Side-chain replacements in a minibinder against FliS

The binder covers a broad, mostly helical surface of the flagellar secretion chaperone FliS from Parasphingorhabdus. The first two helices of this 63-residue minibinder lie against the N-terminal and central helices of FliS. Its third helix meets a loop in the middle of the target sequence, and its fourth runs along the C-terminal helices. Nothing here is measured experimentally: structures and binding effects alike are computational predictions.

Target sequence: MPALSYTNKASLYQNVGRESHVAGASPHQLIDILFDELMLKLDQVIRFYNAGELGRALESRAKALSILSGLQVSLDHDNGGELAAALMEIYSEAARRINQSPSEKLPEQIESAQVIIGEIASAWKAIG

Starting binder: MKKLYKALRSMGFSKKSARKIARVAANGALKPVAEIYNKKNLTKKEKRFVRVIKRLYKRYLKN

Structure prediction before any mutation:
Amino acid sequence: MPALSYTNKASLYQNVGRESHVAGASPHQLIDILFDELMLKLDQVIRFYNAGELGRALESRAKALSILSGLQVSLDHDNGGELAAALMEIYSEAARRINQSPSEKLPEQIESAQVIIGEIASAWKAIG
Amino acid sequence: MKKLYKALRSMGFSKKSARKIARVAANGALKPVAEIYNKKNLTKKEKRFVRVIKRLYKRYLKN
């Protein structure tokens, strides 16, 4: 049981630290967490794809798209004006790149979305 | 916010954490985006955020 036990222990430590981080997080920091998880899932798409594990890559992609959809739904179009509208369209373009049909270019497609999302996430975090 | 909640749960977030994150998202977690848009006096870092959004829009959506 050593490999399973070792893997479970590492995952458990990550979950405990993550739960404490969420419990103490401000609304701004909770959005940072969503951006971090989104970027992590996008990395996982690339890693699983390159390892030949397409099923796992597509699972990670679905999770990434769910996070991104949540970020889009959270925008306040009524009060956010042109800034919220622009951000919505930018998120939609990133989603389009993420959701393209799998091909040998999937890592490039994901990486291009990571560039877009990463710039937003970095600028958001800097406000914090 | 059922999709975000379910996704967070599948990633190992507890019910409490997933609910907290999803509630913040549903309540306009980017409410600071609306606040930035309506502010008269943006901080330096808020101005940078606006510039990043405008640059990304121009680069990826106006071509």

Each mutant is made from the current lead, initially the starting binder, and compared with it. Replacements are always in the binder.

1. Phe13Val ranks level with the starting binder and is not kept. From the loop after helix 1, the phenylalanine touches target Arg18, Val22, Ile33 and Glu37, whereas valine reaches only Val22. Binder Gly12 also loses its hydrogen bond to target Arg18. Binder Met11 shifts its contacts toward target Glu37, which may partly compensate.

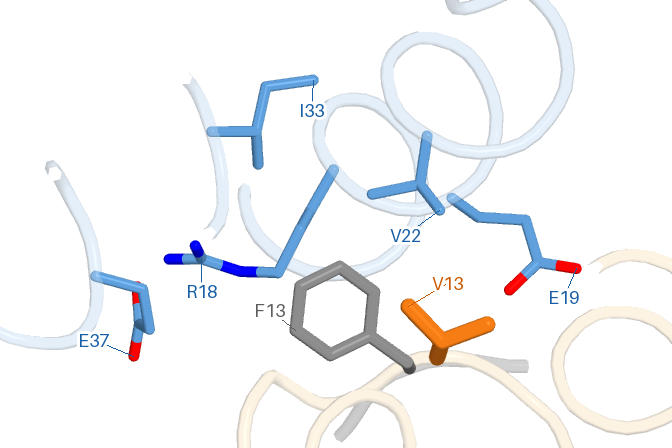
Phe13Val, with the old side chain gray, the new one orange, and target Arg18, Val22, Ile33 and Glu37 blue. Only one of the repeated predictions is pictured each time, with dashes for its possible hydrogen bonds; a bond that most other predictions lack is treated as absent in the text.

2. Gly12Asn + Tyr37Val leaves the ranking about the same, so the lead stands. Asparagine in the loop preserves the backbone hydrogen bond to target Arg18. On helix 3, valine retains target Gly80 and Leu83 but gives up Gly81 and Glu82, suggesting that the full tyrosine ring is dispensable in this combination.

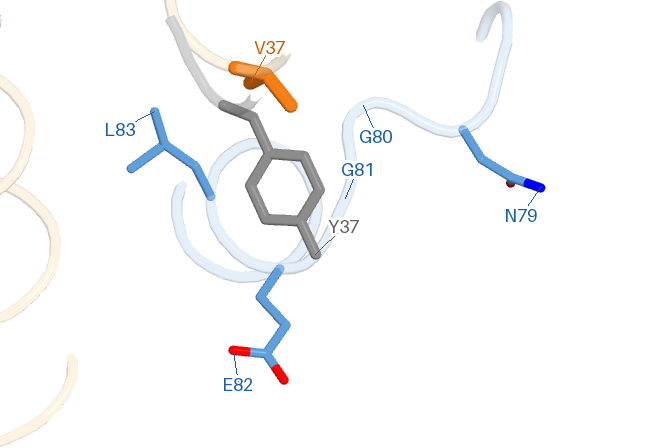
Tyr37Val beside the target stretch from Asn79 to Leu83.

3. Ala29Leu ranks neither higher nor lower and is set aside. Alanine on helix 3 rests against target Ile31, while leucine only grazes target Pro27. The added hydrophobic bulk apparently finds little to cover.

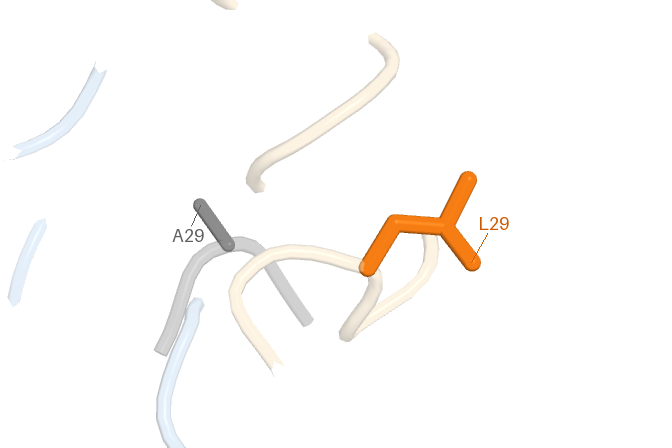
Ala29Leu, with the old binder superimposed on the new pose.

4. Phe13Leu + Lys20Asp performs on a par with the lead in silico and is not adopted. Leucine contacts target Arg18, Glu19 and Val22. On helix 2, lysine donates hydrogen bonds to the backbone of target Val22 and Ala23, while aspartate makes no lasting contact. Those bonds seem to contribute little here.

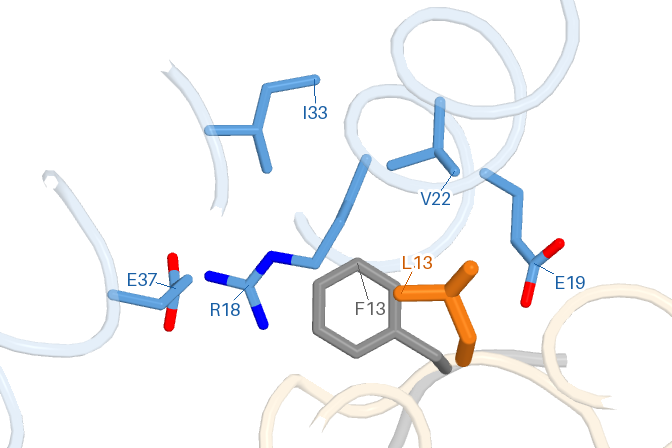
Phe13Leu among target Arg18, Glu19, Val22, Ile33 and Glu37.

5. Phe49Glu underperforms severely in silico. The ring on helix 4 lies against target Ala123, Trp124 and Ile127. Glutamate still meets Ala123 and Ile127, but exchanges packing against Trp124 for a hydrogen bond to its backbone. That bond probably cannot repay the cost of removing the ring and placing a charge on a hydrophobic patch.

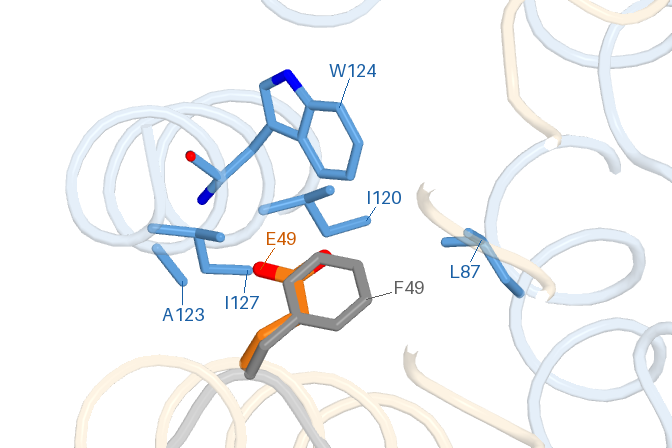
Phe49Glu facing target Ala123, Trp124 and Ile127.

6. Leu56Phe ranks lower than the lead. Leucine on helix 4 fits among target Ile90, Glu119 and Ile120, and phenylalanine trades Ile120 for Ile116. Binder Val52, Ile53 and Tyr57 also change or lose partners, suggesting that the larger, rigid ring disturbs the fit along the helix.

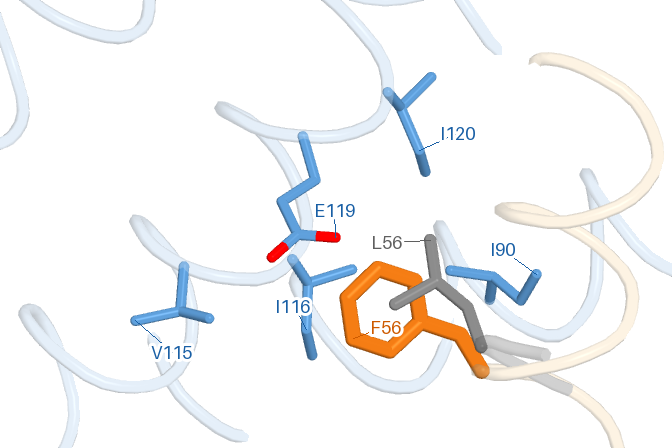
Leu56Phe with target Ile90, Ile116, Glu119 and Ile120.

7. Leu30Thr + Leu61Ile outperforms the starting binder in silico and becomes the current lead. On helix 3, binder Leu30 contacts target Ile31, Leu75 and Trp124. Threonine instead lies along target Ser74, Leu75 and Asp76, with a main-chain hydrogen bond to Ser74. On helix 4, Ile61 keeps the leucine's partners, target Glu89, Ile90 and Glu93, and binder Tyr57 gains a hydrogen bond to that Glu89. The new polar contacts may explain the gain, but neither replacement can be credited alone.

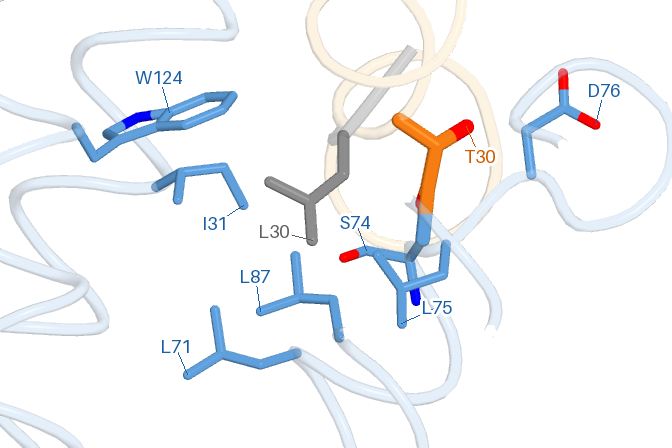
Leu30Thr near target Ile31, Ser74, Leu75, Asp76 and Trp124.

8. Arg55Gln makes no appreciable difference to the ranking and is not kept. Arginine on helix 4 forms a salt bridge with target Glu119, while glutamine has no stable partner. The bridge may be worth little because water competes for both charges.

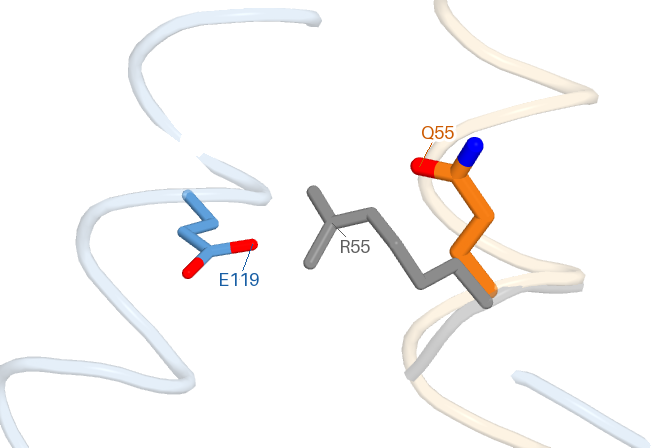
Arg55Gln opposite target Glu119.

9. Ala29Gly ranks higher and is carried forward. Without the methyl group that rests on target Ile31, this position only brushes Ile31 and Trp124. The neighboring binder Thr30, however, now touches both and gains a further hydrogen bond to target Ser74. Glycine's small size or backbone freedom plausibly lets its neighbor settle closer.

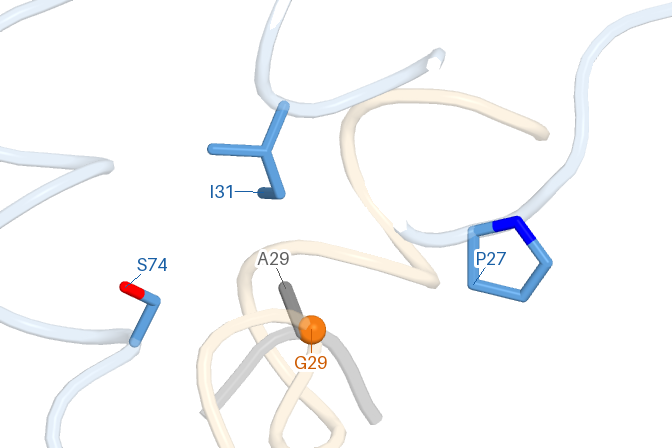
Ala29Gly with target Pro27, Ile31 and Ser74.

10. With Ala34Val, the ranking holds steady and the lead is unchanged. Either side chain on helix 3 meets Asp76 and Asn79 of the target loop, so the extra carbons find no new partner. Binder Thr30 loses a hydrogen bond to target Ser74 without evident cost.

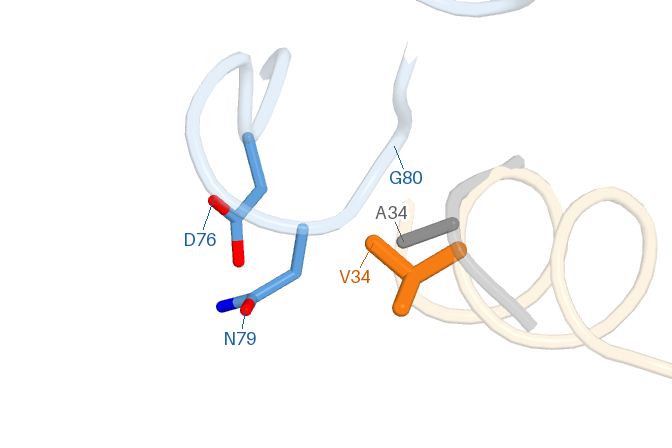
Ala34Val beside target Asp76, Asn79 and Gly80.

11. Val50Ile underperforms the lead in silico. Valine on helix 4 only skims target Leu83, and isoleucine engages it more fully. Meanwhile binder Ile36 loses that same residue, and binder Tyr37 loses target Glu82. The longer side chain may crowd helix 3 away from its partners.

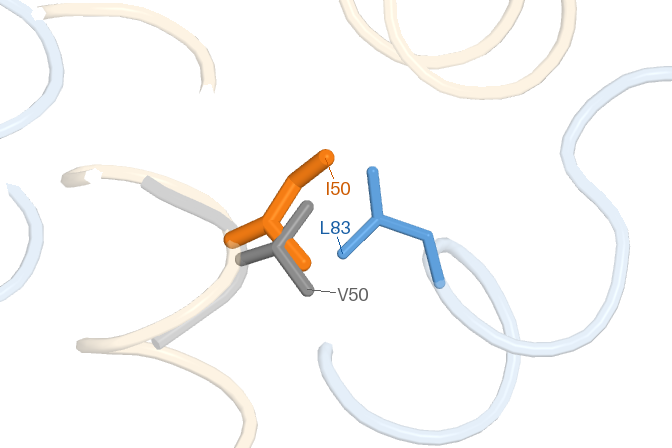
Val50Ile next to target Leu83.

12. Gly29Met + Val52Met ranks far lower. Where glycine makes only glancing contact, Met29 reaches target Ile31, Phe35, Leu87, Tyr91 and Trp124, while binder Thr30 loses Ile31 and Trp124. On helix 4, Met52 adds target Ile120 to the valine's partners, Glu119 and Ala123. Crowding could outweigh the added hydrophobic contact, though either methionine, or both, may be responsible.

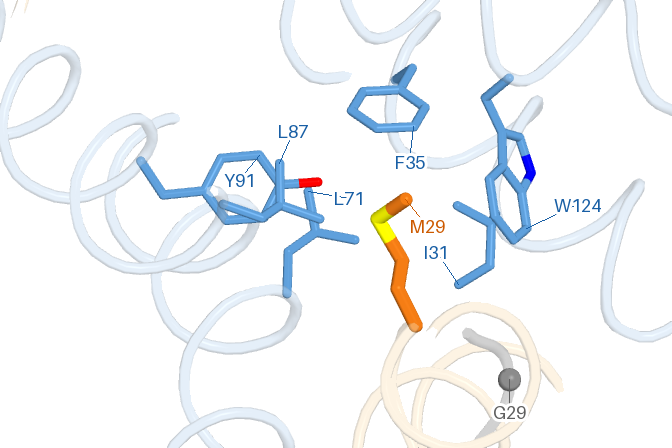
Gly29Met among target Ile31, Phe35, Leu87, Tyr91 and Trp124, with the old binder superimposed on the new pose.

13. Ser10Glu ranks below the lead. Serine on helix 1 scarcely reaches target Lys63, while glutamate lies against it without forming a salt bridge. Opposite charges would seem well matched, and the contacts do not explain the decline.

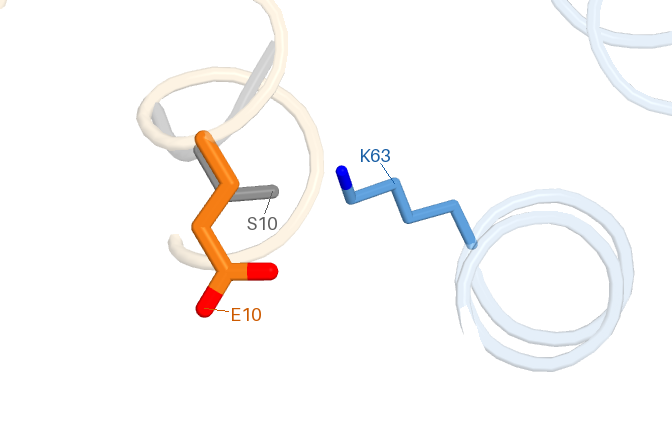
Ser10Glu beside target Lys63.

14. In silico, Phe49Leu underperforms the lead. Leucine holds on to target Ala123 and Ile127 but no longer reaches Trp124, and a new hydrogen bond from binder Arg48 to target Ser122 does not rescue the mutant. Hydrophobicity alone appears insufficient here: the reach or flat face of the ring probably matters too.

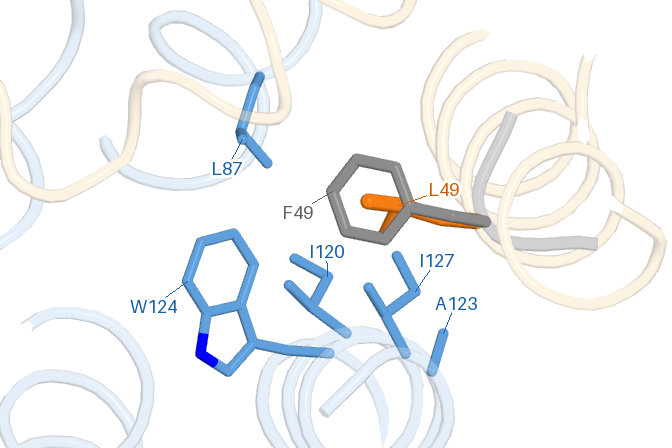
Phe49Leu facing target Ala123, Trp124 and Ile127.

15. Ile61Glu also ranks lower. Isoleucine near the end of helix 4 covers target Glu89, Ile90 and Glu93, whereas glutamate keeps no consistent contact. Lost nonpolar packing and repulsion from the target's glutamates are both likely causes.

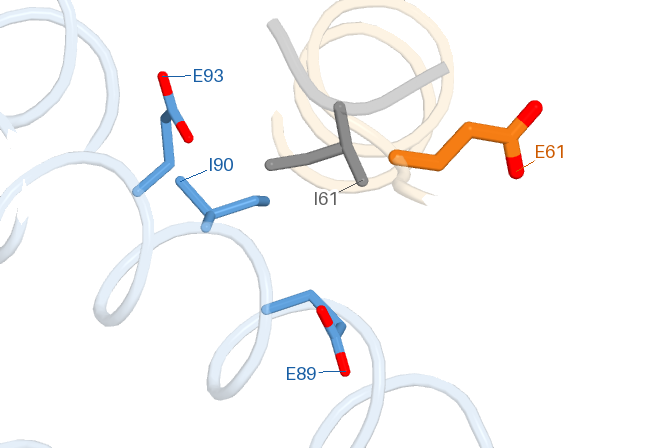
Ile61Glu with target Glu89, Ile90 and Glu93.

16. Phe49Ser + Tyr60Arg underperforms in silico by a wide margin. Serine hydrogen-bonds to the backbone of target Ala123 but loses Trp124. Farther along helix 4, arginine keeps the tyrosine's contact with target Ile116, gives up Arg97 and forms a salt bridge with Glu119. Removal of the Phe49 ring is a likely contributor, given the other mutants there, but the two effects are not separated.

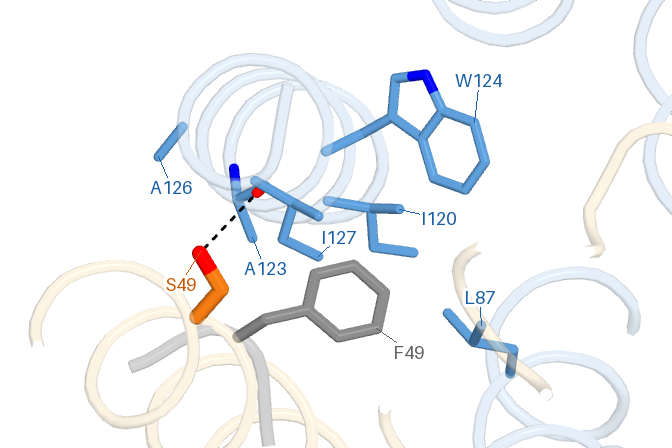
Phe49Ser near target Ala123, Trp124, Ala126 and Ile127.

17. Thr30Gln outperforms the current lead in silico and takes its place. Glutamine retains the threonine's contacts with target Ile31, Ser74 and Trp124, adds Leu75 and Tyr91, and forms new hydrogen bonds to Tyr91 and the Leu71 backbone. The main chains of binder Gly29 and Gln30 both bond to that of target Ser74. The longer side chain seems to suit this mixed pocket, laying its methylenes against nonpolar residues while its amide reaches polar partners.

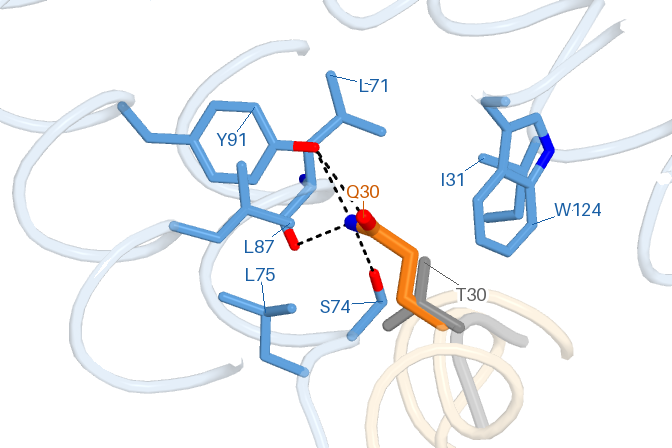
Thr30Gln among target Ile31, Leu71, Ser74, Leu75, Tyr91 and Trp124.

18. Leu4Glu ranks lower than the new lead. Leucine on helix 1 sits against target Leu34 and Ile67. Glutamate leaves both for target Gly70 and hydrogen-bonds to its backbone, probably a poor exchange for covering hydrophobic side chains.

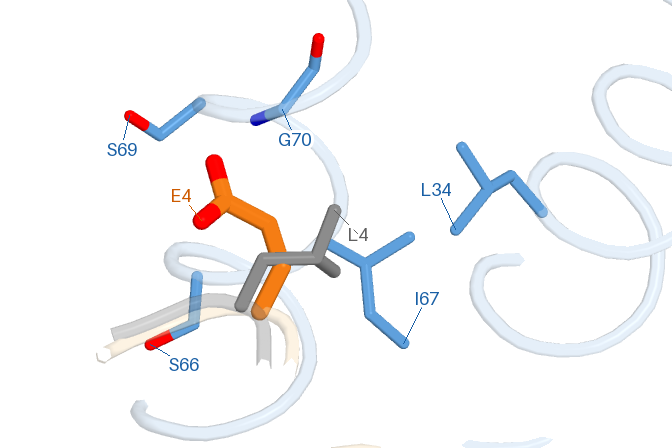
Leu4Glu with target Leu34, Ile67 and Gly70.

19. Arg55Lys ranks level with the lead and is not adopted. Lysine preserves the salt bridge to target Glu119. Since glutamine drops that bridge with a similar outcome, a positive charge here appears optional.

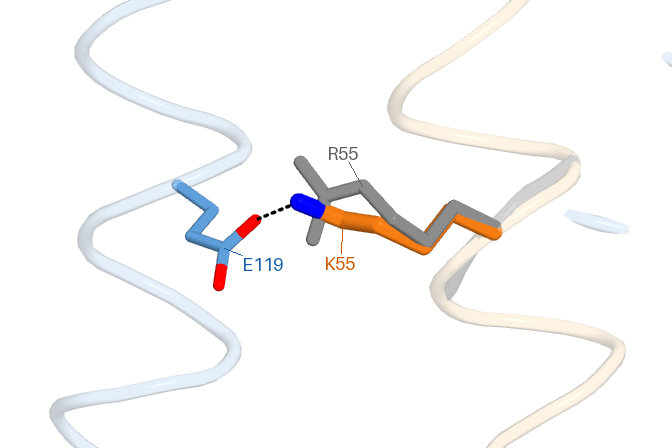
Arg55Lys opposite target Glu119.

The best design overall is mutant 17, which carries Ala29Gly + Leu30Gln + Leu61Ile relative to the starting binder. It ranks far higher than the start, and its interface is predicted with confidence.

Final binder: MKKLYKALRSMGFSKKSARKIARVAANGGQKPVAEIYNKKNLTKKEKRFVRVIKRLYKRYIKN

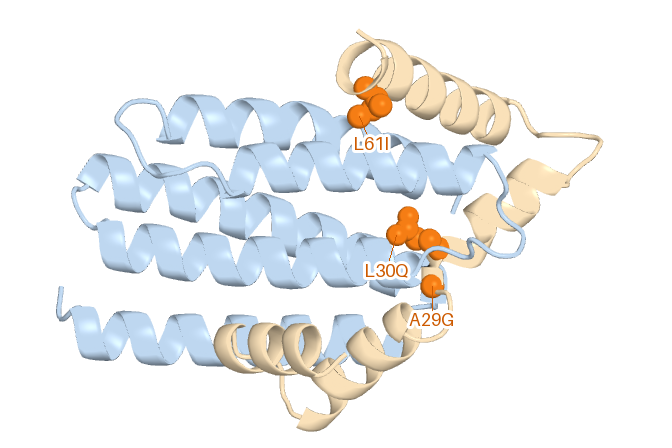
The final complex, with FliS pale blue, the binder pale orange and the side chains that differ from the start as orange spheres.

Against FliS, the predictions favor glutamine at binder position 30, long and polar enough to reach target Tyr91 and the Leu71 backbone, with glycine beside it at 29. On helix 4 they favor phenylalanine at 49 against target Trp124, valine at 50, leucine at 56, and an aliphatic residue such as isoleucine at 61. On helix 1 they favor leucine at 4, covering target Leu34 and Ile67. Binder positions 13, 34 and 55 tolerate the replacements tried, as do 12, 20 and 37 within double mutants.

The predictions disfavor glutamate at binder positions 4, 10, 49 and 61, loss of the ring at 49, extra bulk at 50 or 56, and methionines at 29 and 52 together. Polar side chains fare best where they add hydrogen bonds while preserving the surrounding hydrophobic contacts, as glutamine does at binder position 30.